# A minibinder against lactoylglutathione lyase

The starting design is an 84-residue minibinder that rests its second helix, fourth helix and tail against a largely helical face of lactoylglutathione lyase from Sphingomonadales. All structures and binding outcomes here are computed, not measured.

Target: MSSILTHLTIGSNDLKKARAFYDAILAPLGIKLIREVEGQRLAYGKDGEEGRIIIVKPINGEVASAGNGITIGLAAPSDQAVDAFYEAGLANGGKDAGEPGPRPAANNSRGAYLYDPDGNKICAFNFK

Starting design: GLSNASAEELVKISKKRAEEYARKKYGEVDEKKLRRVTENYFMIFLIAFGDFYSRKKYDSLPKEIQERIEKFAKKSKIPLYFKR

Here is the predicted structure of the unmutated complex.
């Protein structure tokens, strides 16, 4: 399958906290850590797919911040995976940004939203 | 988090949270449905809180619980990664 994204780069102020959070929320979605460059970046991917989620300290050395209005959406393989994504995030340094439930604008597909430790908004959806 | 929780603590906390969630969301509904929803969420919390990156913690769970997790994960298409 092809994707319109080659990768996403997400800024982090603490890669240890980011790893704890992203390991936990991405695992139920079948996305795992592929590469770690200690102190610099984490790269996550899915077997058989080219796309990557990259977590980095900002190259300019400034504090990482979330872009207002940006939401990163990830595909979940089931409604149960959406719920596991959400609960894992809350247990590992994330914050609630929208409880699991049907979203009318997505044909009542089950979705859930989190803020990562740096305030970046991320969601998982099982689209019908 | 629950990264330092024992397998016993993990099971206890996950079951308590599942019971609370099922009652909150479904209230006074038929017991068969309530039991099914509670079981489903128990598995979700075990997976979400379990830190099953370590085979050792997973292997410390009662075998009956391990079998239920594996059945749930297969049905839900959630991979169980045993890394670190």
């Amino acid at each position: 399958m092809s994707s319109i994204l080659t990768h996403l780069t997400i800024g982090s102020n603490d890669l240890k906290k980011a790893r704890a959070f992203y390991d936990a929320i991405l695992a139920p979605l079948g996305i795992k850590l592929i590469r770690e460059v200690e102190g610099q970046r984490l790269a996550y991917g899915k077997d058989g797919e080219e796309g990557r989620i990259i977590i980095v300290k900002p190259i300019n050395g400034e504090v990482a911040s979330a872009g207002n209005g940006i939401t990163i959406g990830l595909a979940a393989p089931s409604d149960q995976a959406v719920d596991a994504f959400y609960e894992a995030g809350l247990a590992n340094g994330g914050k609630d940004a929208g409880e699991p439930g049907p979203r009318p604008a997505a044909n009542n597909s089950r979705g859930a939203y989190l803020y990562d430790p740096d305030g970046n908004k991320i969601c998982a959806f099982n689209f019908k | 988090g629950l990264s330092n929780a024992s397998a016993e603590e993990l099971v206890k906390i996950s079951k308590k949270r599942a019971e609370e969630y099922a009652r909150k969301k479904y209230g006074e509904v038929d017991e068969k449905k309530l039991r099914r929803v509670t079981e489903n969420y128990f598995m979700i919390f075990l997976i979400a809180f379990g830190d099953f990156y370590s085979r050792k913690k997973y292997d410390s769970l009662p075998k009956e619980i391990q079998e239920r997790i594996e059945k749930f994960a297969k049905k839900s298409k959630i991979p169980l990664y045993f890394k670190r």

On the binder's second helix, Ile44, Phe45, Ala48 and Phe49 follow the target helix from Gln80 to Ala91. Binder Phe72 and Ser76 meet target Gln80, while the tail covers target Ala27, Pro28 and Gly30. Each variant is built from and compared with the template, the best design so far.

## The central helix and tail

What does p.Asn40His/p.Phe45Glu do to binding?

Prediction: It greatly impairs binding. Binder Asn40 has no steady partner, but Phe45 lies against target Glu87, and the variant cannot be placed reliably. Losing that nonpolar ring may be responsible.

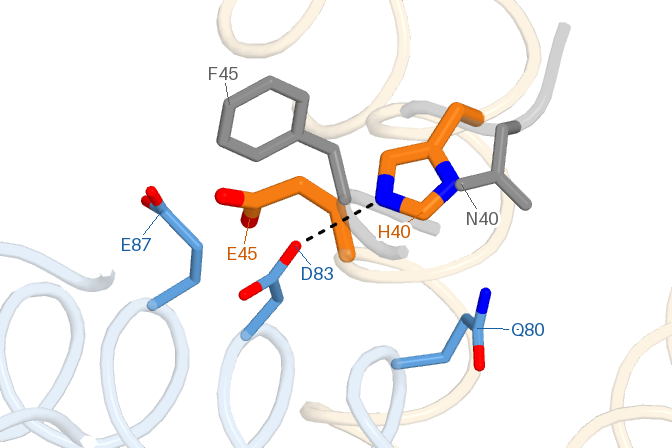
p.Asn40His/p.Phe45Glu, old side chains gray and new orange, with target Gln80, Asp83 and Glu87 in blue. Only one of the repeated predictions is pictured each time, with dashes for its possible hydrogen bonds; the text follows the consensus of the predictions, so the two can differ.

Is p.Asn40Lys/p.Phe49Tyr a tighter or looser binder than the template?

Prediction: Tighter, and it becomes the template. Binder Lys40 grazes target Gln80, while Tyr49 keeps the old ring's contact with target Ala91. A positive charge and a hydroxyl may both suit this acidic helix.

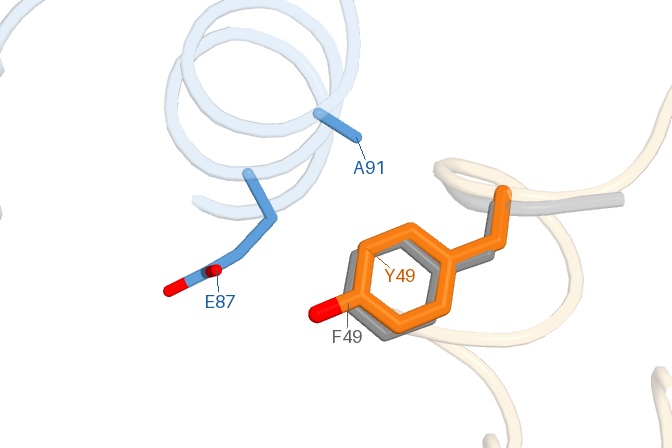
p.Phe49Tyr with target Glu87 and Ala91.

What's the likely effect of p.Ala48Thr/p.Ile78Thr?

Prediction: A large loss in binding. Binder Ala48 fits against target Ala84, Glu87 and Ala88, and Ile78 against target Pro28 and Ala81. Docking becomes uncertain, perhaps because threonine brings hydroxyls into mostly nonpolar patches.

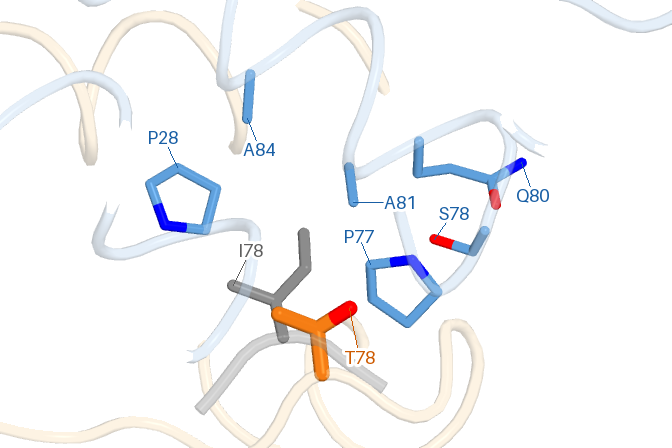
p.Ile78Thr on the template's pose, with target Pro28, Pro77, Ser78, Gln80, Ala81 and Ala84.

Which binds more tightly, p.Ile47Val/p.Tyr81Leu or the template?

Prediction: The template. Either residue at binder position 47 only brushes target Ala84. Binder Tyr81 spans target Ala27 and Lys32, whereas leucine meets target Gly30, suggesting that the ring's reach helps.

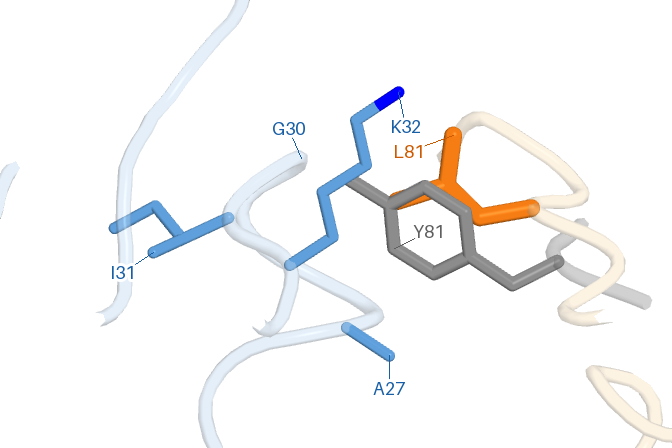
p.Tyr81Leu with target Ala27, Gly30, Ile31 and Lys32.

Does p.Gly1Gln/p.Ile44Lys tend to improve or spoil binding?

Prediction: It spoils binding badly. Binder Gly1 has no lasting contact in the template, but Ile44 covers target Asp83 and Ala84. No dependable complex emerges, so nearby acids apparently cannot compensate for lost hydrophobic packing.

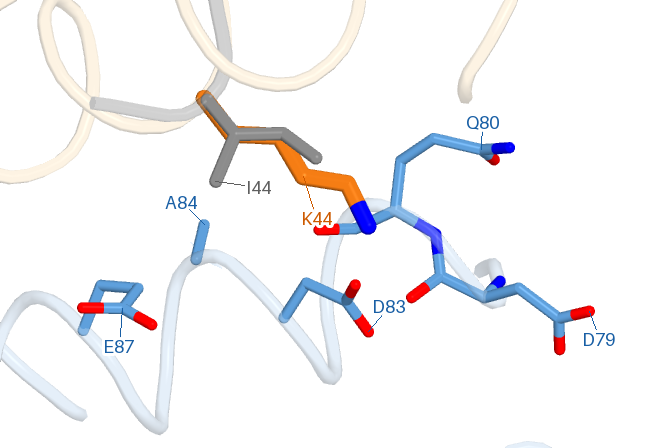
p.Ile44Lys on the template's pose, with target Asp79, Gln80, Asp83, Ala84 and Glu87.

## Around target Gln80 and Asp83

How does p.Phe45Arg/p.Phe72Asn affect binding?

Prediction: It severely impairs binding. The binder loses the rings lying on target Glu87 and Gln80, and its placement becomes unclear. Arginine could pair with glutamate in principle, but no rescue appears.

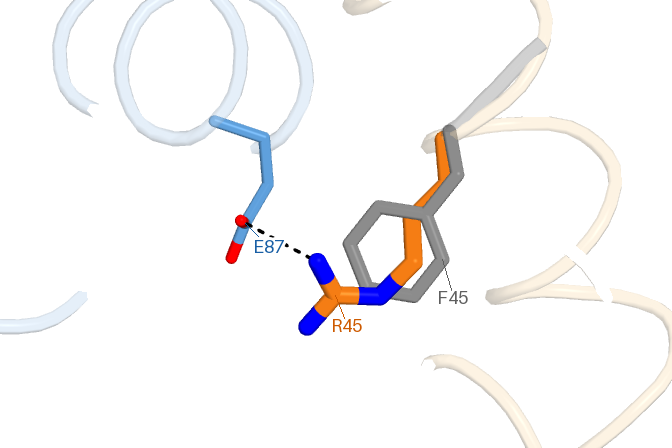
p.Phe45Arg with target Glu87.

Does p.Lys25Trp/p.Phe72Asn bind more tightly or loosely than the template?

Prediction: Far more loosely. Binder Lys25 only skims target Glu99 and Pro100, while Phe72 leans on target Gln80. Docking is again unresolved, casting suspicion on the shared Asn72 without isolating it.

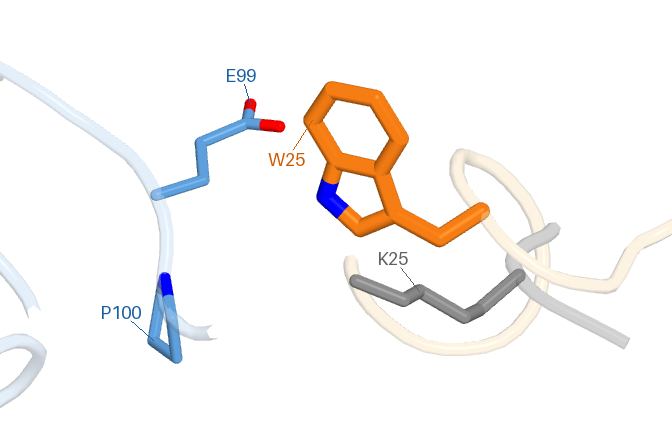
p.Lys25Trp with target Glu99 and Pro100.

What should we expect from p.Phe72Leu/p.Lys83His?

Prediction: A large loss in binding. Binder position 83 stays disengaged, and Leu72 scarcely reaches target Gln80. A new salt bridge from binder Lys24 to target Glu99 does not compensate, suggesting that the broad ring matters.

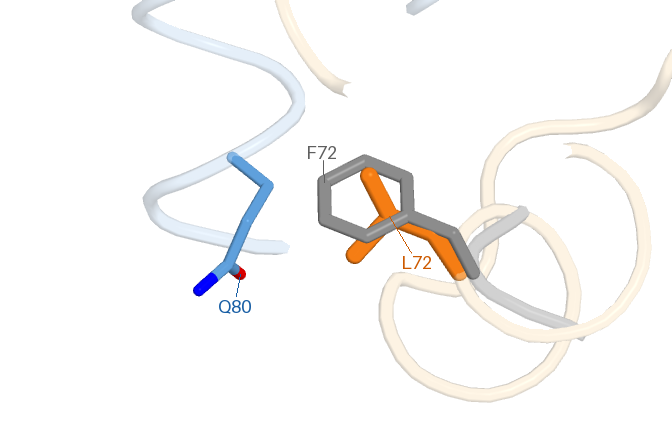
p.Phe72Leu with target Gln80.

Which holds the target better, p.Gly1Gln/p.Tyr41Glu or the template?

Prediction: The template, by far. Binder Gly1 has no steady partner, but Tyr41 hydrogen-bonds to target Asp83. Glutamate would set acid against acid, which may explain why the variant finds no convincing position.

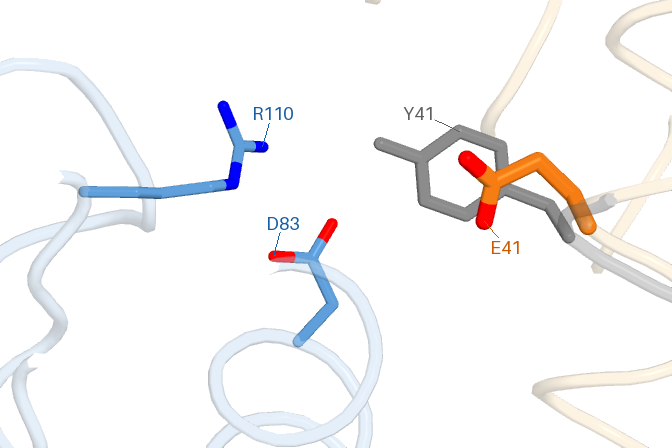
p.Tyr41Glu on the template's pose, with target Asp83 and Arg110.

## The binder's loops and target Glu87

Does p.Lys24Arg/p.Pro79Lys help or hurt binding?

Prediction: It hurts. Neither residue at binder position 24 engages steadily. Binder Pro79 rests on target Gly30, whereas Lys79 just grazes target Ala27, which binder Tyr81 releases. Proline's rigidity may organize the tail.

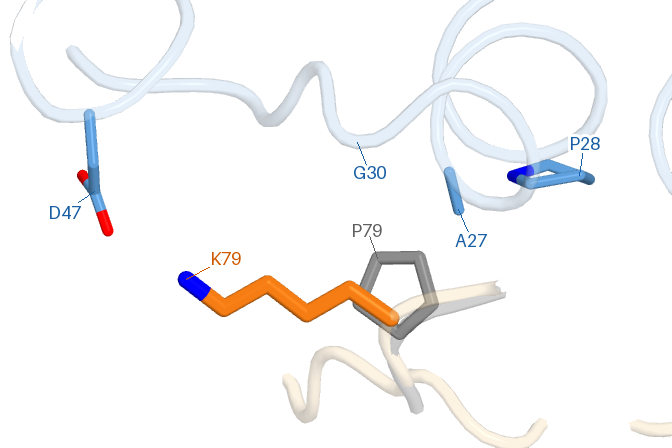
p.Pro79Lys with target Ala27, Pro28, Gly30 and Asp47.

What happens to binding with p.Phe45His/p.Tyr53Met?

Prediction: It weakens sharply. Binder position 53 lacks steady contacts in both template and variant. The more polar His45 retains little of phenylalanine's contact with target Glu87, and binder Tyr41 loses its hydrogen bond.

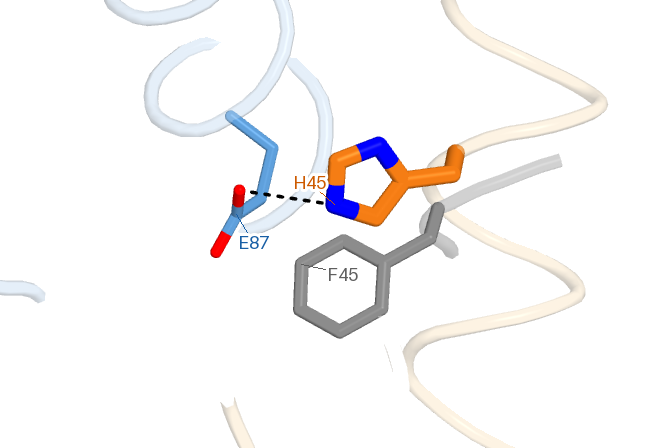
p.Phe45His with target Glu87.

Is p.Phe45Met/p.Pro79Ser tighter or looser than the template?

Prediction: Looser. Binder Met45 preserves contact with target Glu87, but Ser79 trades proline's packing for glancing contacts with target Ala27, Pro28 and Gly30. A more flexible tail may contribute.

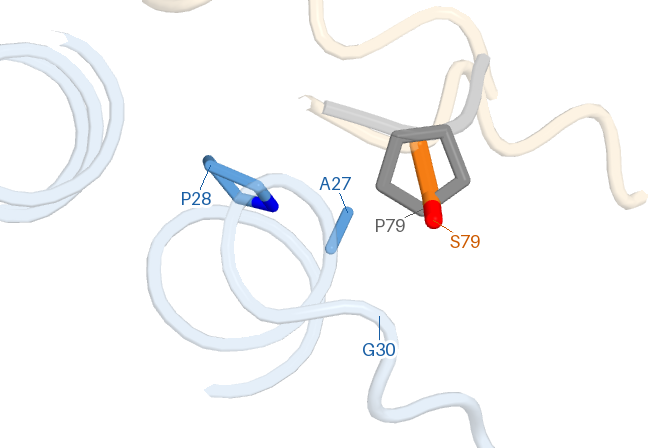
p.Pro79Ser with target Ala27, Pro28 and Gly30.

What's the likely result of p.Tyr53Lys/p.Ile78Tyr?

Prediction: Much weaker binding. Binder Tyr53 has no regular partner, while Ile78 nestles against target Pro28 and Ala81. The variant's placement is unreliable, possibly because tyrosine fits that small nonpolar patch poorly.

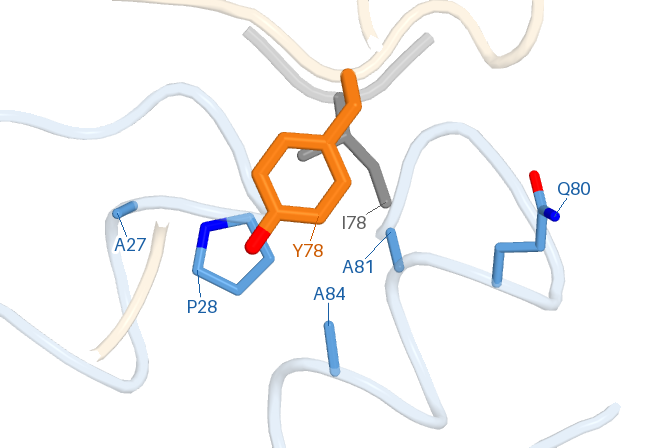
p.Ile78Tyr with target Ala27, Pro28, Gln80, Ala81 and Ala84.

Between p.Gly1Lys/p.Phe45Trp and the template, which binds more tightly?

Prediction: The template. Binder position 1 stays free, and Trp45 still lies against target Glu87. However, binder Tyr41 loses its bond to target Asp83, so the larger ring may shift the helix.

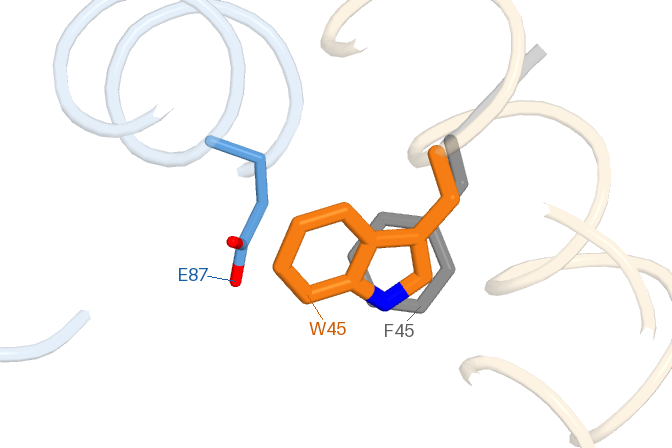
p.Phe45Trp with target Glu87.

## The rim and the center

Does p.Ala5Leu/p.Asp51Thr tend to improve or spoil binding?

Prediction: It improves binding and becomes the template. Binder position 5 stays off the interface, while Thr51 gains a contact with target Ala24 that aspartate lacks. Removing a negative charge near target Asp23 may also help.

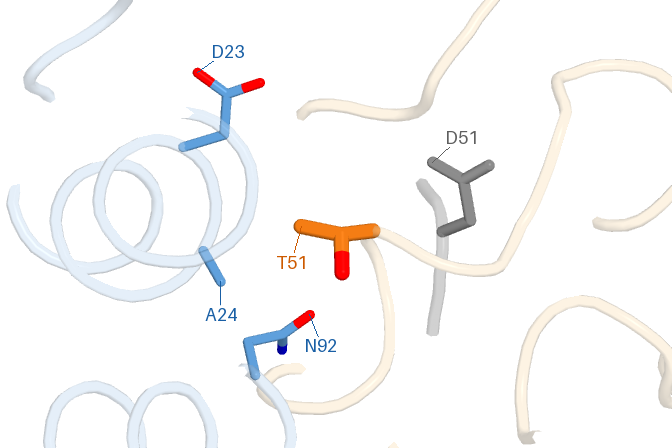
p.Asp51Thr with target Asp23, Ala24 and Asn92.

What does p.Ile44Lys/p.Ser76Asn do to binding?

Prediction: It greatly impairs binding. Binder Ile44 covers target Asp83 and Ala84, while Ser76 touches target Gln80 and hydrogen-bonds through its backbone to target Ser78. Docking is again uncertain with Lys44, though either substitution could contribute.

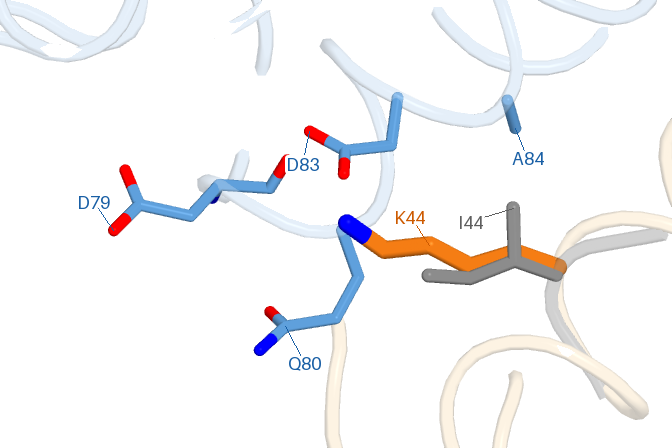
p.Ile44Lys on the template's pose, with target Asp79, Gln80, Asp83 and Ala84.

Is p.Ser14Ala/p.Tyr53Phe a tighter or looser binder than the template?

Prediction: Tighter, and both substitutions carry forward. Neither position contacts the target steadily before or after, so any explanation is indirect. Elsewhere, binder Ile44, Thr51 and Phe52 gain contacts with target Gln80, Asp23 and Ala91, respectively.

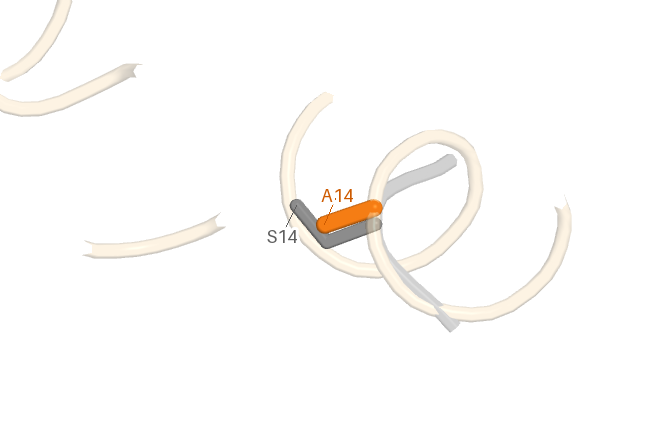
p.Ser14Ala, with no target residue close enough to draw.

What's the likely effect of p.Leu2Ala/p.Ile44Val?

Prediction: A large loss in binding. Binder position 2 gives up a faint contact with target Ala91. Binder Val44 keeps target Asp83 and Ala84 but misses Gln80, suggesting that isoleucine's extra carbon matters.

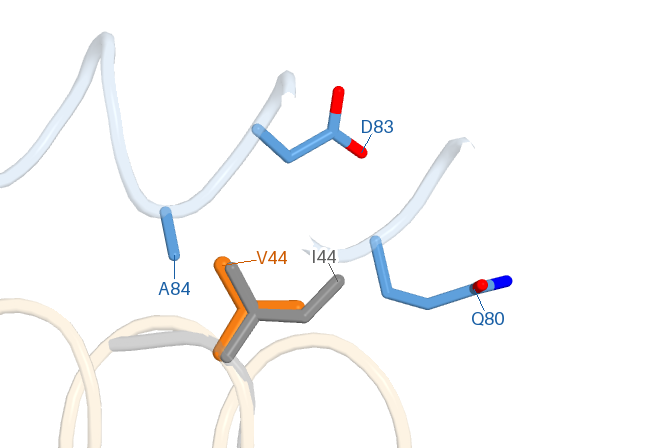
p.Ile44Val with target Gln80, Asp83 and Ala84.

## The whole interface

The best design carries p.Ala5Leu/p.Ser14Ala/p.Asn40Lys/p.Phe49Tyr/p.Asp51Thr/p.Tyr53Phe and is predicted to bind far better than the start.

Final design: GLSNLSAEELVKIAKKRAEEYARKKYGEVDEKKLRRVTEKYFMIFLIAYGTFFSRKKYDSLPKEIQERIEKFAKKSKIPLYFKR

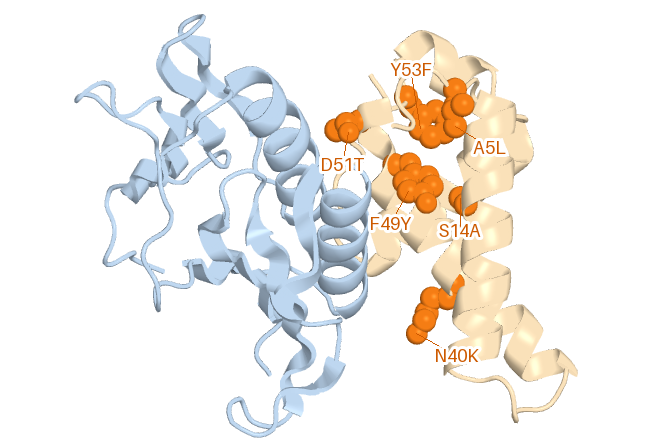
The final complex, target pale blue and binder pale orange, with side chains that differ from the start as orange spheres.

The predictions favor closely fitted nonpolar side chains along the target helix: binder Ile44 across target Gln80, Asp83 and Ala84, Phe45 on target Glu87, a small Ala48 against target Ala84 and Ala88, and Phe72 on target Gln80. In the binder's tail, they favor aliphatic Ile78, rigid Pro79 and aromatic Tyr81 over target Pro28, Gly30 and Ala27.

Polar contacts border this core in the confidently modelled final complex. Binder Tyr41 hydrogen-bonds to target Asp83, and target Glu87 takes a hydrogen bond from binder Tyr49 and a salt bridge from binder Arg17. At the rim, the binder's neutral Thr51 meets target Asp23 and Ala24.

Because substitutions come in pairs, each individual preference is an inference. Still, the predictions favor keeping charges out of binder positions 44 and 45, despite the acids nearby, and avoiding acids at 41 and 51, smaller side chains at 44 and 72, and polar replacements at 78 and 79.